Scientist: The target is a Peptidase C58 YopT-type domain-containing protein from Bacteroides.

Target sequence: MDEKLLPYFENVNDGGEQSKYLKEFGNEETQGGICLHLSITWLYLWHNSTNKAPNTIWQEMKTPTLIQQIASNQRSYQQYYPNIADNVSLATRNSLHVTGTNAGEIYQITTNALVKSNMLLYVINLEKDHKPVGRHAIAAIATRGRFYLYDPNVGVMSVPMPNMKELIEKIPYIYGKHSLNISQTSVYNIS

Starting minibinder: MTLKEFLKAYVFADPEDIKKAINKYLDERGGKEKYSVSVKKEEDEENKYLLILIKDSKGEFKVFAYVEADIKTGEAKVHILAQ

Structure prediction before any mutation:
């Protein structure tokens, strides 16, 4: 567990359990290659839950059958439907839709998006040595006074809403540890 | 009175009424500029939550605020998250 991220887990045990899960499944299908549909599925499962906290949804996501379904869907949808909005609609059986999008500095675009919806999907363009190396998807939920951030490579982190900027600023830190620079961030309003 | 004090007084109003009230507050103190005000509300059994975004006429960011109010007591906390 990265000690600088530990304060953003519910407690030490929650951070330990999520880290164990990522080690167990991150070497298979959950790391790097299926982040978009993992992020969409996290939003979908929370949206369909009855009063579950967003940080507990990963318990439902660690089912091997569901992980294989997510991987299959991402490979299929990204090949034929590169549009983010189509992926959201298809992966959630039209339960969720993109209602807006913006790009820019991540805190500023987050504040603009949160006044419109409580579910956000981010797509981050990554560079190494000034060269594009890929895109990564993460998601956020703002509900009941807390801001939750799901990065499939890290787990679900959260803070009280007044501390939201502090958590958002950890995103560049996470990728900077691997010499990855964020060249652009897009946010998609989900509802 | 301050924007924080103003927001505490209006936290239980409907979002459209809050927007109108903020615009009136800004008109009385800023005068001539038209502001864009966005308000989003969430409520659970214990609290009412507001997010408020105010932009100037050029669309430039002015204020991002979060308000949390206890439904039973009416006590509210206002946080200016960006300015």

Colleague: The structures and outcomes here are computed predictions, plausible but not confirmed by measurement.

Scientist: What does Tyr49Phe + Tyr66Glu + Glu68His do to the binder?

Colleague: That mutant is predicted to bind more weakly. Tyr66, on the binder's third strand, rests against the target's Met161 and Pro162, while glutamate keeps only Met161. A charge probably suits this nonpolar patch poorly, though the swaps aren't separated. Phe49 still meets the target's Arg144 and Gly145, and His68 has no lasting contact.

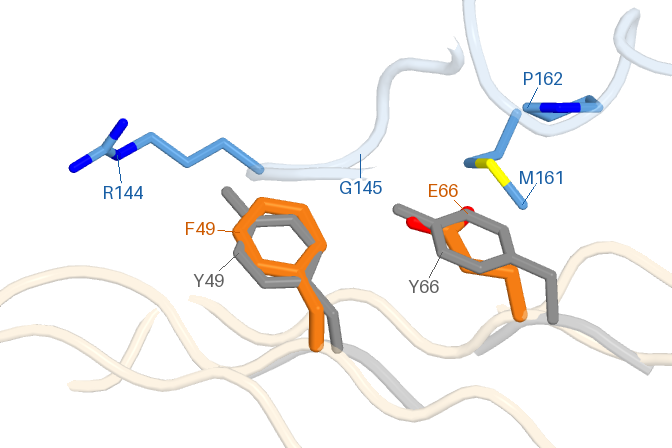
Tyr66Glu and Tyr49Phe, with old side chains gray and new ones orange, beside target Arg144, Gly145, Met161 and Pro162 in blue. These views use one predicted model apiece and draw its polar contacts as dashes; the text counts only contacts that most of the models share.

Scientist: How about Lys40Ala + Tyr49Lys + Phe64Leu?

Colleague: Predicted binding is far weaker, and the binder can't be placed reliably. In the parent sequence, Lys40 hydrogen-bonds to the target backbone at Leu114 and Ser117, which alanine's side chain cannot do. Lys49 would put a positive charge near the target's Arg144, and Leu64 might cover its Thr111 and Met164 less fully.

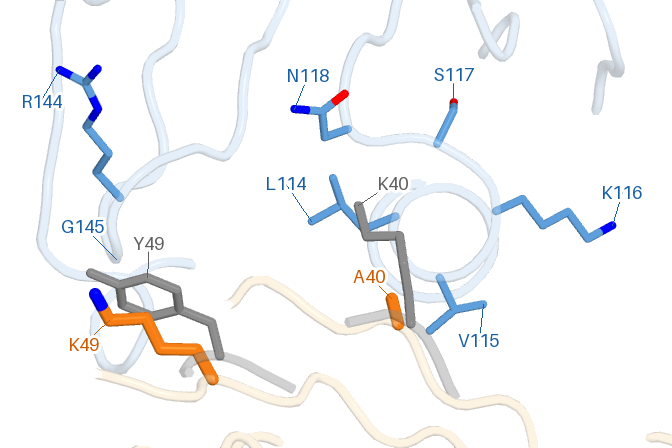
Lys40Ala and Tyr49Lys with target Leu114 through Asn118, Arg144 and Gly145.

Scientist: And Lys40Arg + Glu42Asp + Tyr66Phe + Leu81Met?

Colleague: This one is predicted to bind more tightly and becomes the parent sequence. Arg40 keeps the bond to the target's Leu114 backbone and lies along Val115, Ser117 and Asn118. Phe66 retains the target's Met161 and Pro162, while flexible Met81 reaches both, plus Met164. The shorter Asp42 loses hydrogen bonds to target Thr143 and Arg144, but binder Glu45 gains a salt bridge to Arg144. No single swap can take the credit.

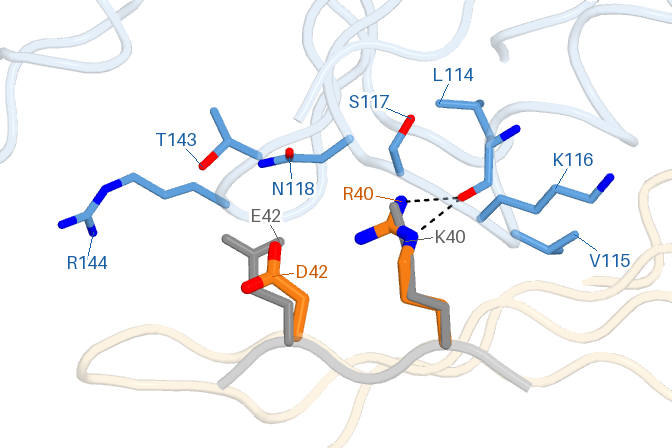
Lys40Arg and Glu42Asp with target Leu114 through Asn118, Thr143 and Arg144.

Scientist: What happens with Leu53Phe + Phe66Leu + Met81Phe?

Colleague: It is expected to bind far more weakly. Leu66 leaves the target's Met161 and Pro162 for Gly145, and Phe81 loses target Met164 and the backbone hydrogen bond to Tyr107. Phe53 trades the target's Asn112 for Leu114. All three remain hydrophobic, which suggests that shape matters here too.

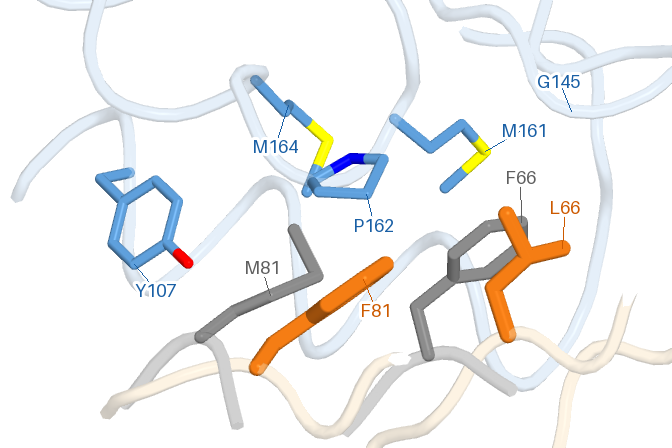
Met81Phe and Phe66Leu with target Tyr107, Gly145, Met161, Pro162 and Met164.

Scientist: What about Asp44Leu + Tyr49Phe + Leu53Tyr?

Colleague: Much weaker binding is predicted. Leu44 still touches the target's Arg144 but offers it no opposite charge, and Phe49 keeps its contacts. Tyr53, on the second strand, spreads onto target Thr111, while binder Phe61 loses its hold on Thr111 and Asn112. The added ring may crowd that loop residue out.

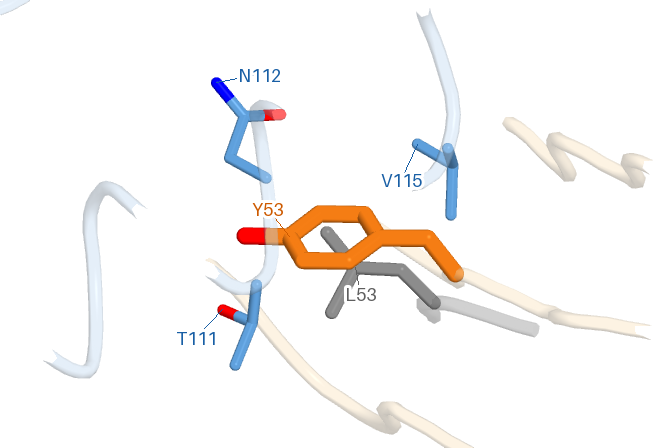
Leu53Tyr with target Thr111, Asn112 and Val115.

Scientist: And Tyr49Phe + Phe64Tyr + Ala82Gly?

Colleague: The mutant is predicted to bind more weakly. Each swapped position keeps its partners, including target Thr111 and Met164 for Tyr64. However, binder Met81 loses the target's Met161 and its backbone bond to Tyr107. Glycine might loosen that loop, though removing one hydroxyl and adding another could also matter.

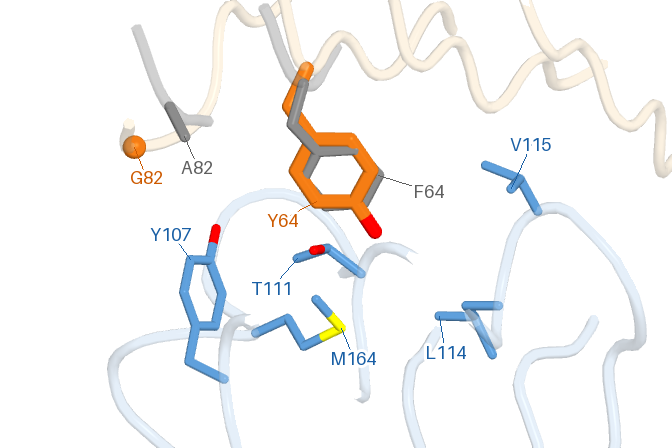
Phe64Tyr and Ala82Gly with target Tyr107, Thr111 and Met164.

Scientist: How does Ile22Leu + Ser38Ala + Phe61Asn fare?

Colleague: Binding is modelled as weaker. Phe61 lies against Gln108, Thr111 and Asn112 on a target helix, and Asn61 hydrogen-bonds to all three. Such bonds must compete with water and may not repay the lost ring or binder Glu45's lost salt bridge. Ala38 still meets target Val115, and position 22 is off the interface.

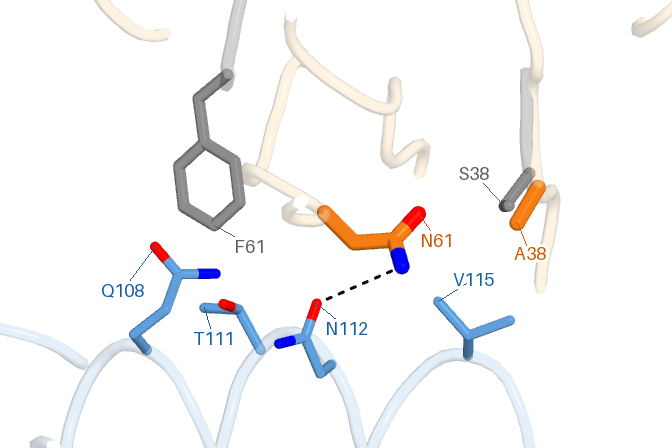
Phe61Asn and Ser38Ala, with the old binder overlaid on the new pose, near target Gln108, Thr111, Asn112 and Val115.

Scientist: What about Ile22Leu + Ala82Pro?

Colleague: Tighter binding is predicted, so both swaps enter the parent sequence. Ala82 only grazes the target's Tyr107, whereas Pro82 takes over the backbone hydrogen bond to it from Met81 and leans on target Lys165. Binder Gln83 gains a backbone bond to Lys165, although Met81 gives up target Met164. Proline plausibly stiffens the tail in a useful shape. Leu22 has no lasting target contact, but an indirect effect remains possible.

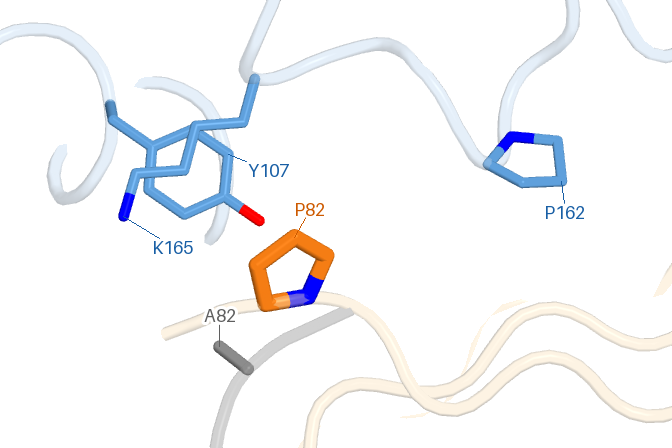
Ala82Pro with target Tyr107, Pro162 and Lys165.

Scientist: And Leu53Ile + Phe66Ile?

Colleague: That pair is predicted to bind far more weakly. Leu53 spans the target's Thr111, Asn112 and Val115, but Ile53 reaches only Val115. Ile66 keeps target Met161 and Pro162 while losing Gly145, and binder Glu45's salt bridge disappears. Isoleucine branches close to the backbone and probably fills these spaces less well.

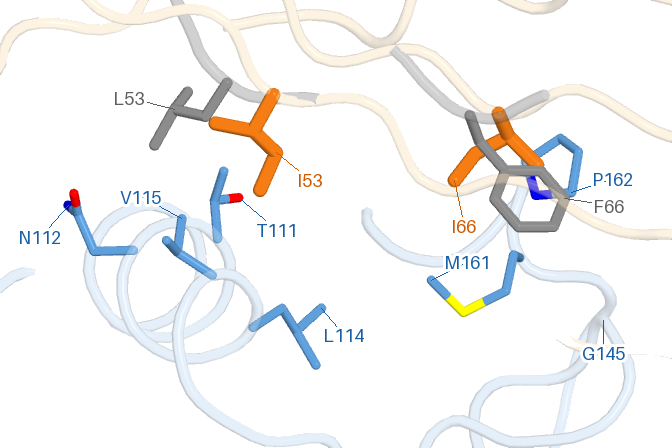
Leu53Ile and Phe66Ile with target Thr111, Asn112, Val115, Gly145, Met161 and Pro162.

Scientist: What does Phe61Leu + His79Val do?

Colleague: Predicted binding is about unchanged, and the parent sequence stays. Leu61 merely brushes the target's Thr111, giving up Gln108 and Asn112, while Val79 meets target Pro162 as histidine does. Neither ring appears essential.

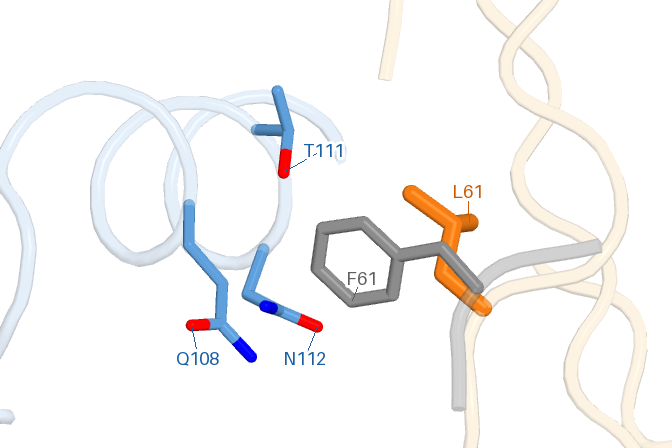
Phe61Leu with target Gln108, Thr111 and Asn112.

Scientist: How about Leu53Gly + Met81Glu + Gln83Leu?

Colleague: It is predicted to bind more weakly. Without a side chain, Gly53 hardly reaches the target's Val115. Glu81 leaves target Met161 and Pro162, as one might expect of a charge at a nonpolar patch. Leu83 touches target Tyr107, but the tail's backbone bonds to Tyr107 and Lys165 are gone.

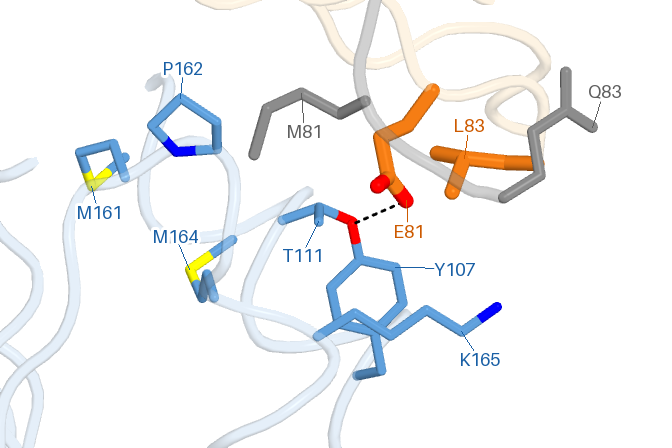
Met81Glu and Gln83Leu with target Tyr107, Met161, Pro162 and Lys165.

Scientist: And Glu45Gln + Leu51Val + Met81Phe?

Colleague: The prediction is far weaker binding, with no dependable arrangement of the complex. Judging from the parent sequence, Gln45 would forfeit the salt bridge to target Arg144, Val51 would have less reach toward target Leu114 and Val115, and rigid Phe81 might fit poorly against target Met161 and Pro162.

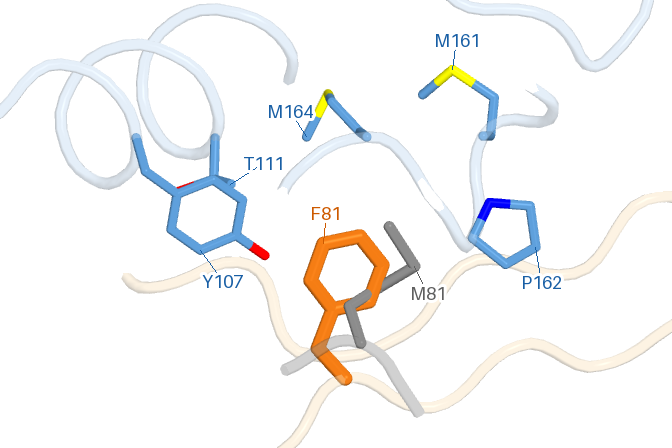
Met81Phe with target Tyr107, Met161, Pro162 and Met164.

Scientist: What happens with Leu53Ile + Pro82Glu?

Colleague: This mutant is expected to bind much more weakly. Ile53 loses the target's Thr111. Glu82 forms a salt bridge with target Lys165 but lacks the backbone bond to Tyr107, and binder Met81 slips off target Met161. The new charge pair apparently can't offset the poorer fit.

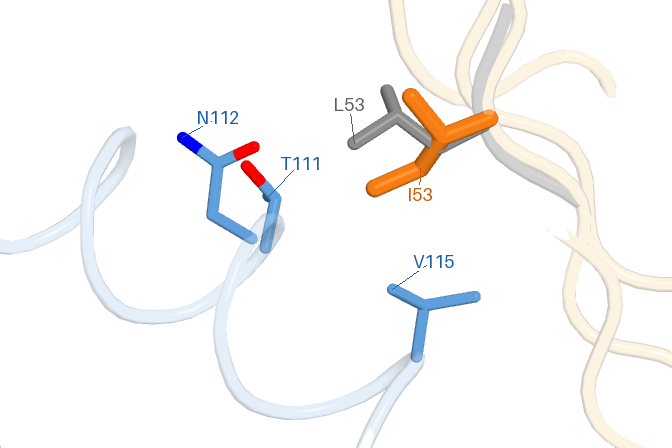
Leu53Ile with target Thr111, Asn112 and Val115.

Scientist: What about Phe6Ile + Lys41Ala + Phe61Met?

Colleague: It is predicted to bind more tightly, and all three swaps carry forward. Met61 touches only the target's Thr111, where phenylalanine also meets Gln108 and Asn112. Binder positions 6, in the first helix, and 41, in the first strand, have no persistent target contact before or after. The contacts don't explain this gain.

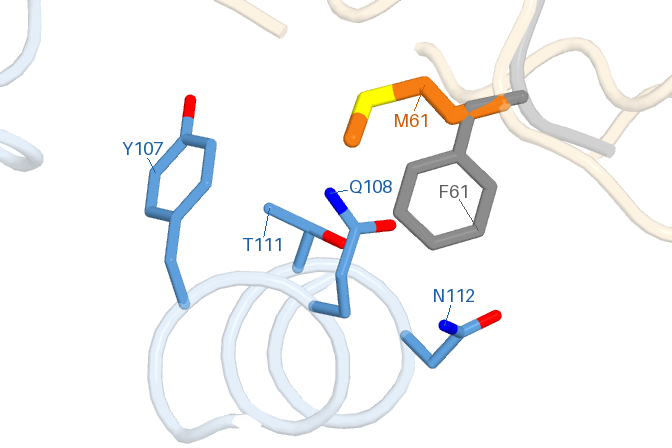
Phe61Met with target Tyr107, Gln108, Thr111 and Asn112.

Scientist: And Arg40Leu + Leu53Arg + Phe66Leu + Gln83Glu?

Colleague: Computed binding is far weaker, and the binder's placement is too uncertain to read new contacts. Leu40 cannot make arginine's hydrogen bond to the target's Leu114, Arg53 would bring a charge against target Val115, and Leu66 removes the ring beside target Met161 and Pro162. Any of these, or Glu83, could contribute.

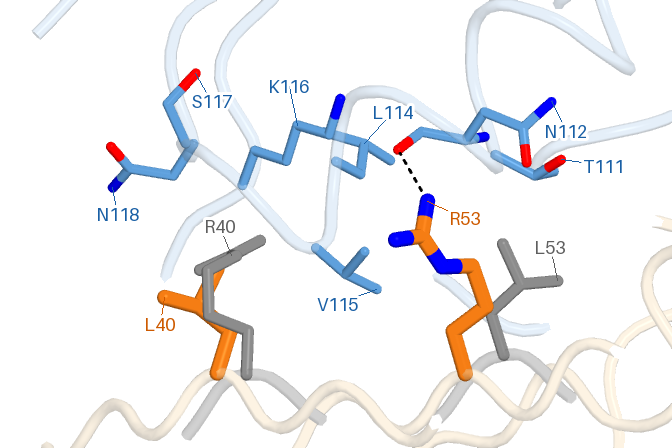
Arg40Leu and Leu53Arg with target Thr111, Asn112 and Leu114 through Asn118.

Scientist: How does Lys4Glu + Ala41Lys + Glu60Asn fare?

Colleague: It is predicted to bind about as tightly as the parent sequence, which is kept. None of these binder positions engages the target steadily, before or after. Restoring Lys41 without evident cost hints that alanine there isn't what drives the earlier gain.

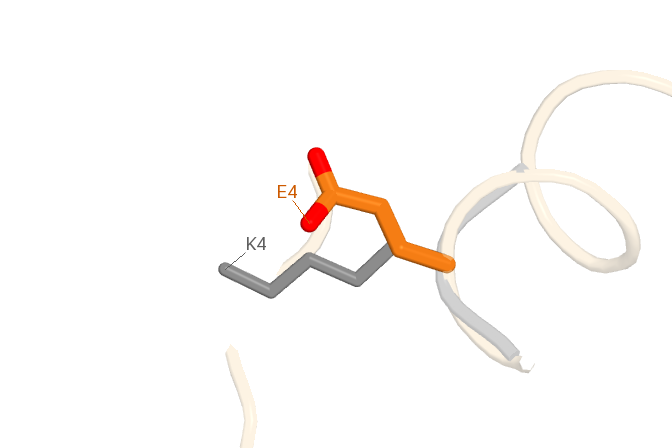
Lys4Glu, with no target residue near enough to be drawn.

Scientist: What does Met61Phe + Met81Leu do?

Colleague: Predicted binding weakens. Phe61 regains the target's Gln108 and Asn112, while Leu81 keeps target Pro162 but loses Met161. Methionine's longer reach at 81 may matter more than the extra contact at 61, though the pair doesn't isolate either.

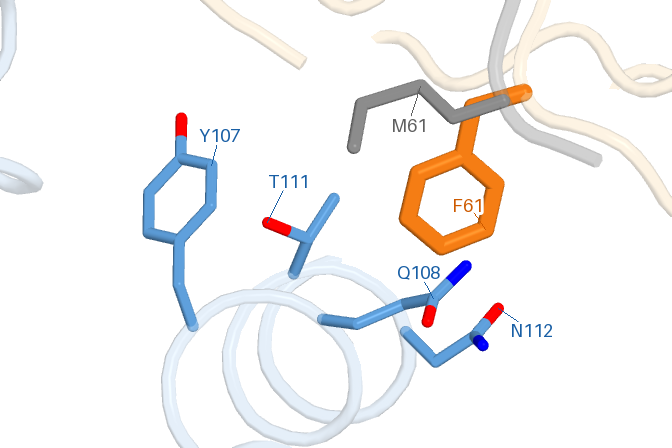
Met61Phe with target Tyr107, Gln108, Thr111 and Asn112.

Scientist: And Arg40Gln + Asp44Glu + Met81Leu?

Colleague: That mutant is predicted to bind far more weakly. Gln40 keeps only the target's Val115, losing Ser117, Asn118 and the bond to Leu114. Glu44 preserves a salt bridge to target Arg144, but binder Glu45 loses its own, and Leu81 again misses target Met161. Losses at three sites probably add up.

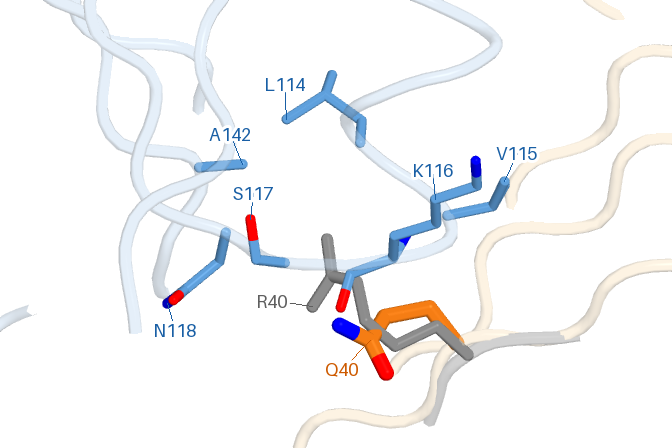
Arg40Gln with target Leu114 through Asn118 and Ala142.

Scientist: Which design comes out best overall?

Colleague: The one carrying Phe6Ile + Ile22Leu + Lys40Arg + Lys41Ala + Glu42Asp + Phe61Met + Tyr66Phe + Leu81Met + Ala82Pro. It is predicted to bind far more tightly than the starting minibinder, with a confidently modelled interface.

Its sequence: MTLKEILKAYVFADPEDIKKALNKYLDERGGKEKYSVSVRADEDEENKYLLILIKDSKGEMKVFAFVEADIKTGEAKVHIMPQ

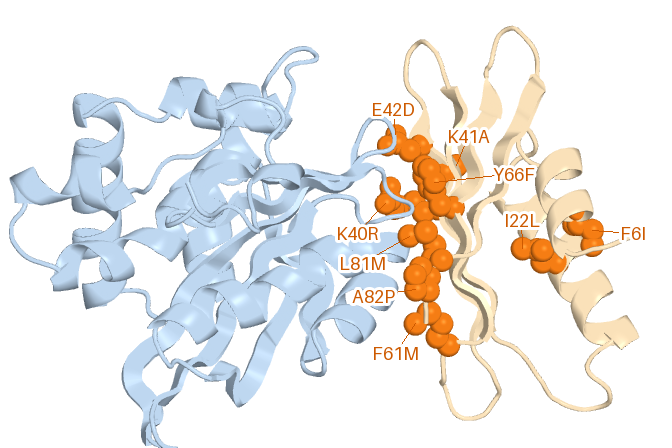
The whole final complex, with the target pale blue, the binder pale orange and side chains that differ from the start as orange spheres.

Scientist: So what does this target want from a binder?

Colleague: The predictions favor a closely fitted hydrophobic sheet face. Binder Leu51 and Leu53 meet the target helix around Leu114 and Val115, and Phe64 covers target Thr111 and Met164. Aromatic Phe66 and flexible Met81 share the target's Met161 and Pro162.

Around that face, they favor arginine at binder position 40 to bond with the target's Leu114 backbone, acidic side chains at 44 and 45 and tyrosine at 49 beside its Arg144, and proline at 82 against its Tyr107 and Lys165. Binder position 61 seems to accept several nonpolar side chains, with methionine in the best design.

They disfavor mutants that reshape Leu53, put an aliphatic or charged residue at 66, replace Met81 or shorten residue 40. Because the swaps come in groups, each preference is an inference, and an added hydrogen bond or salt bridge doesn't guarantee tighter predicted binding.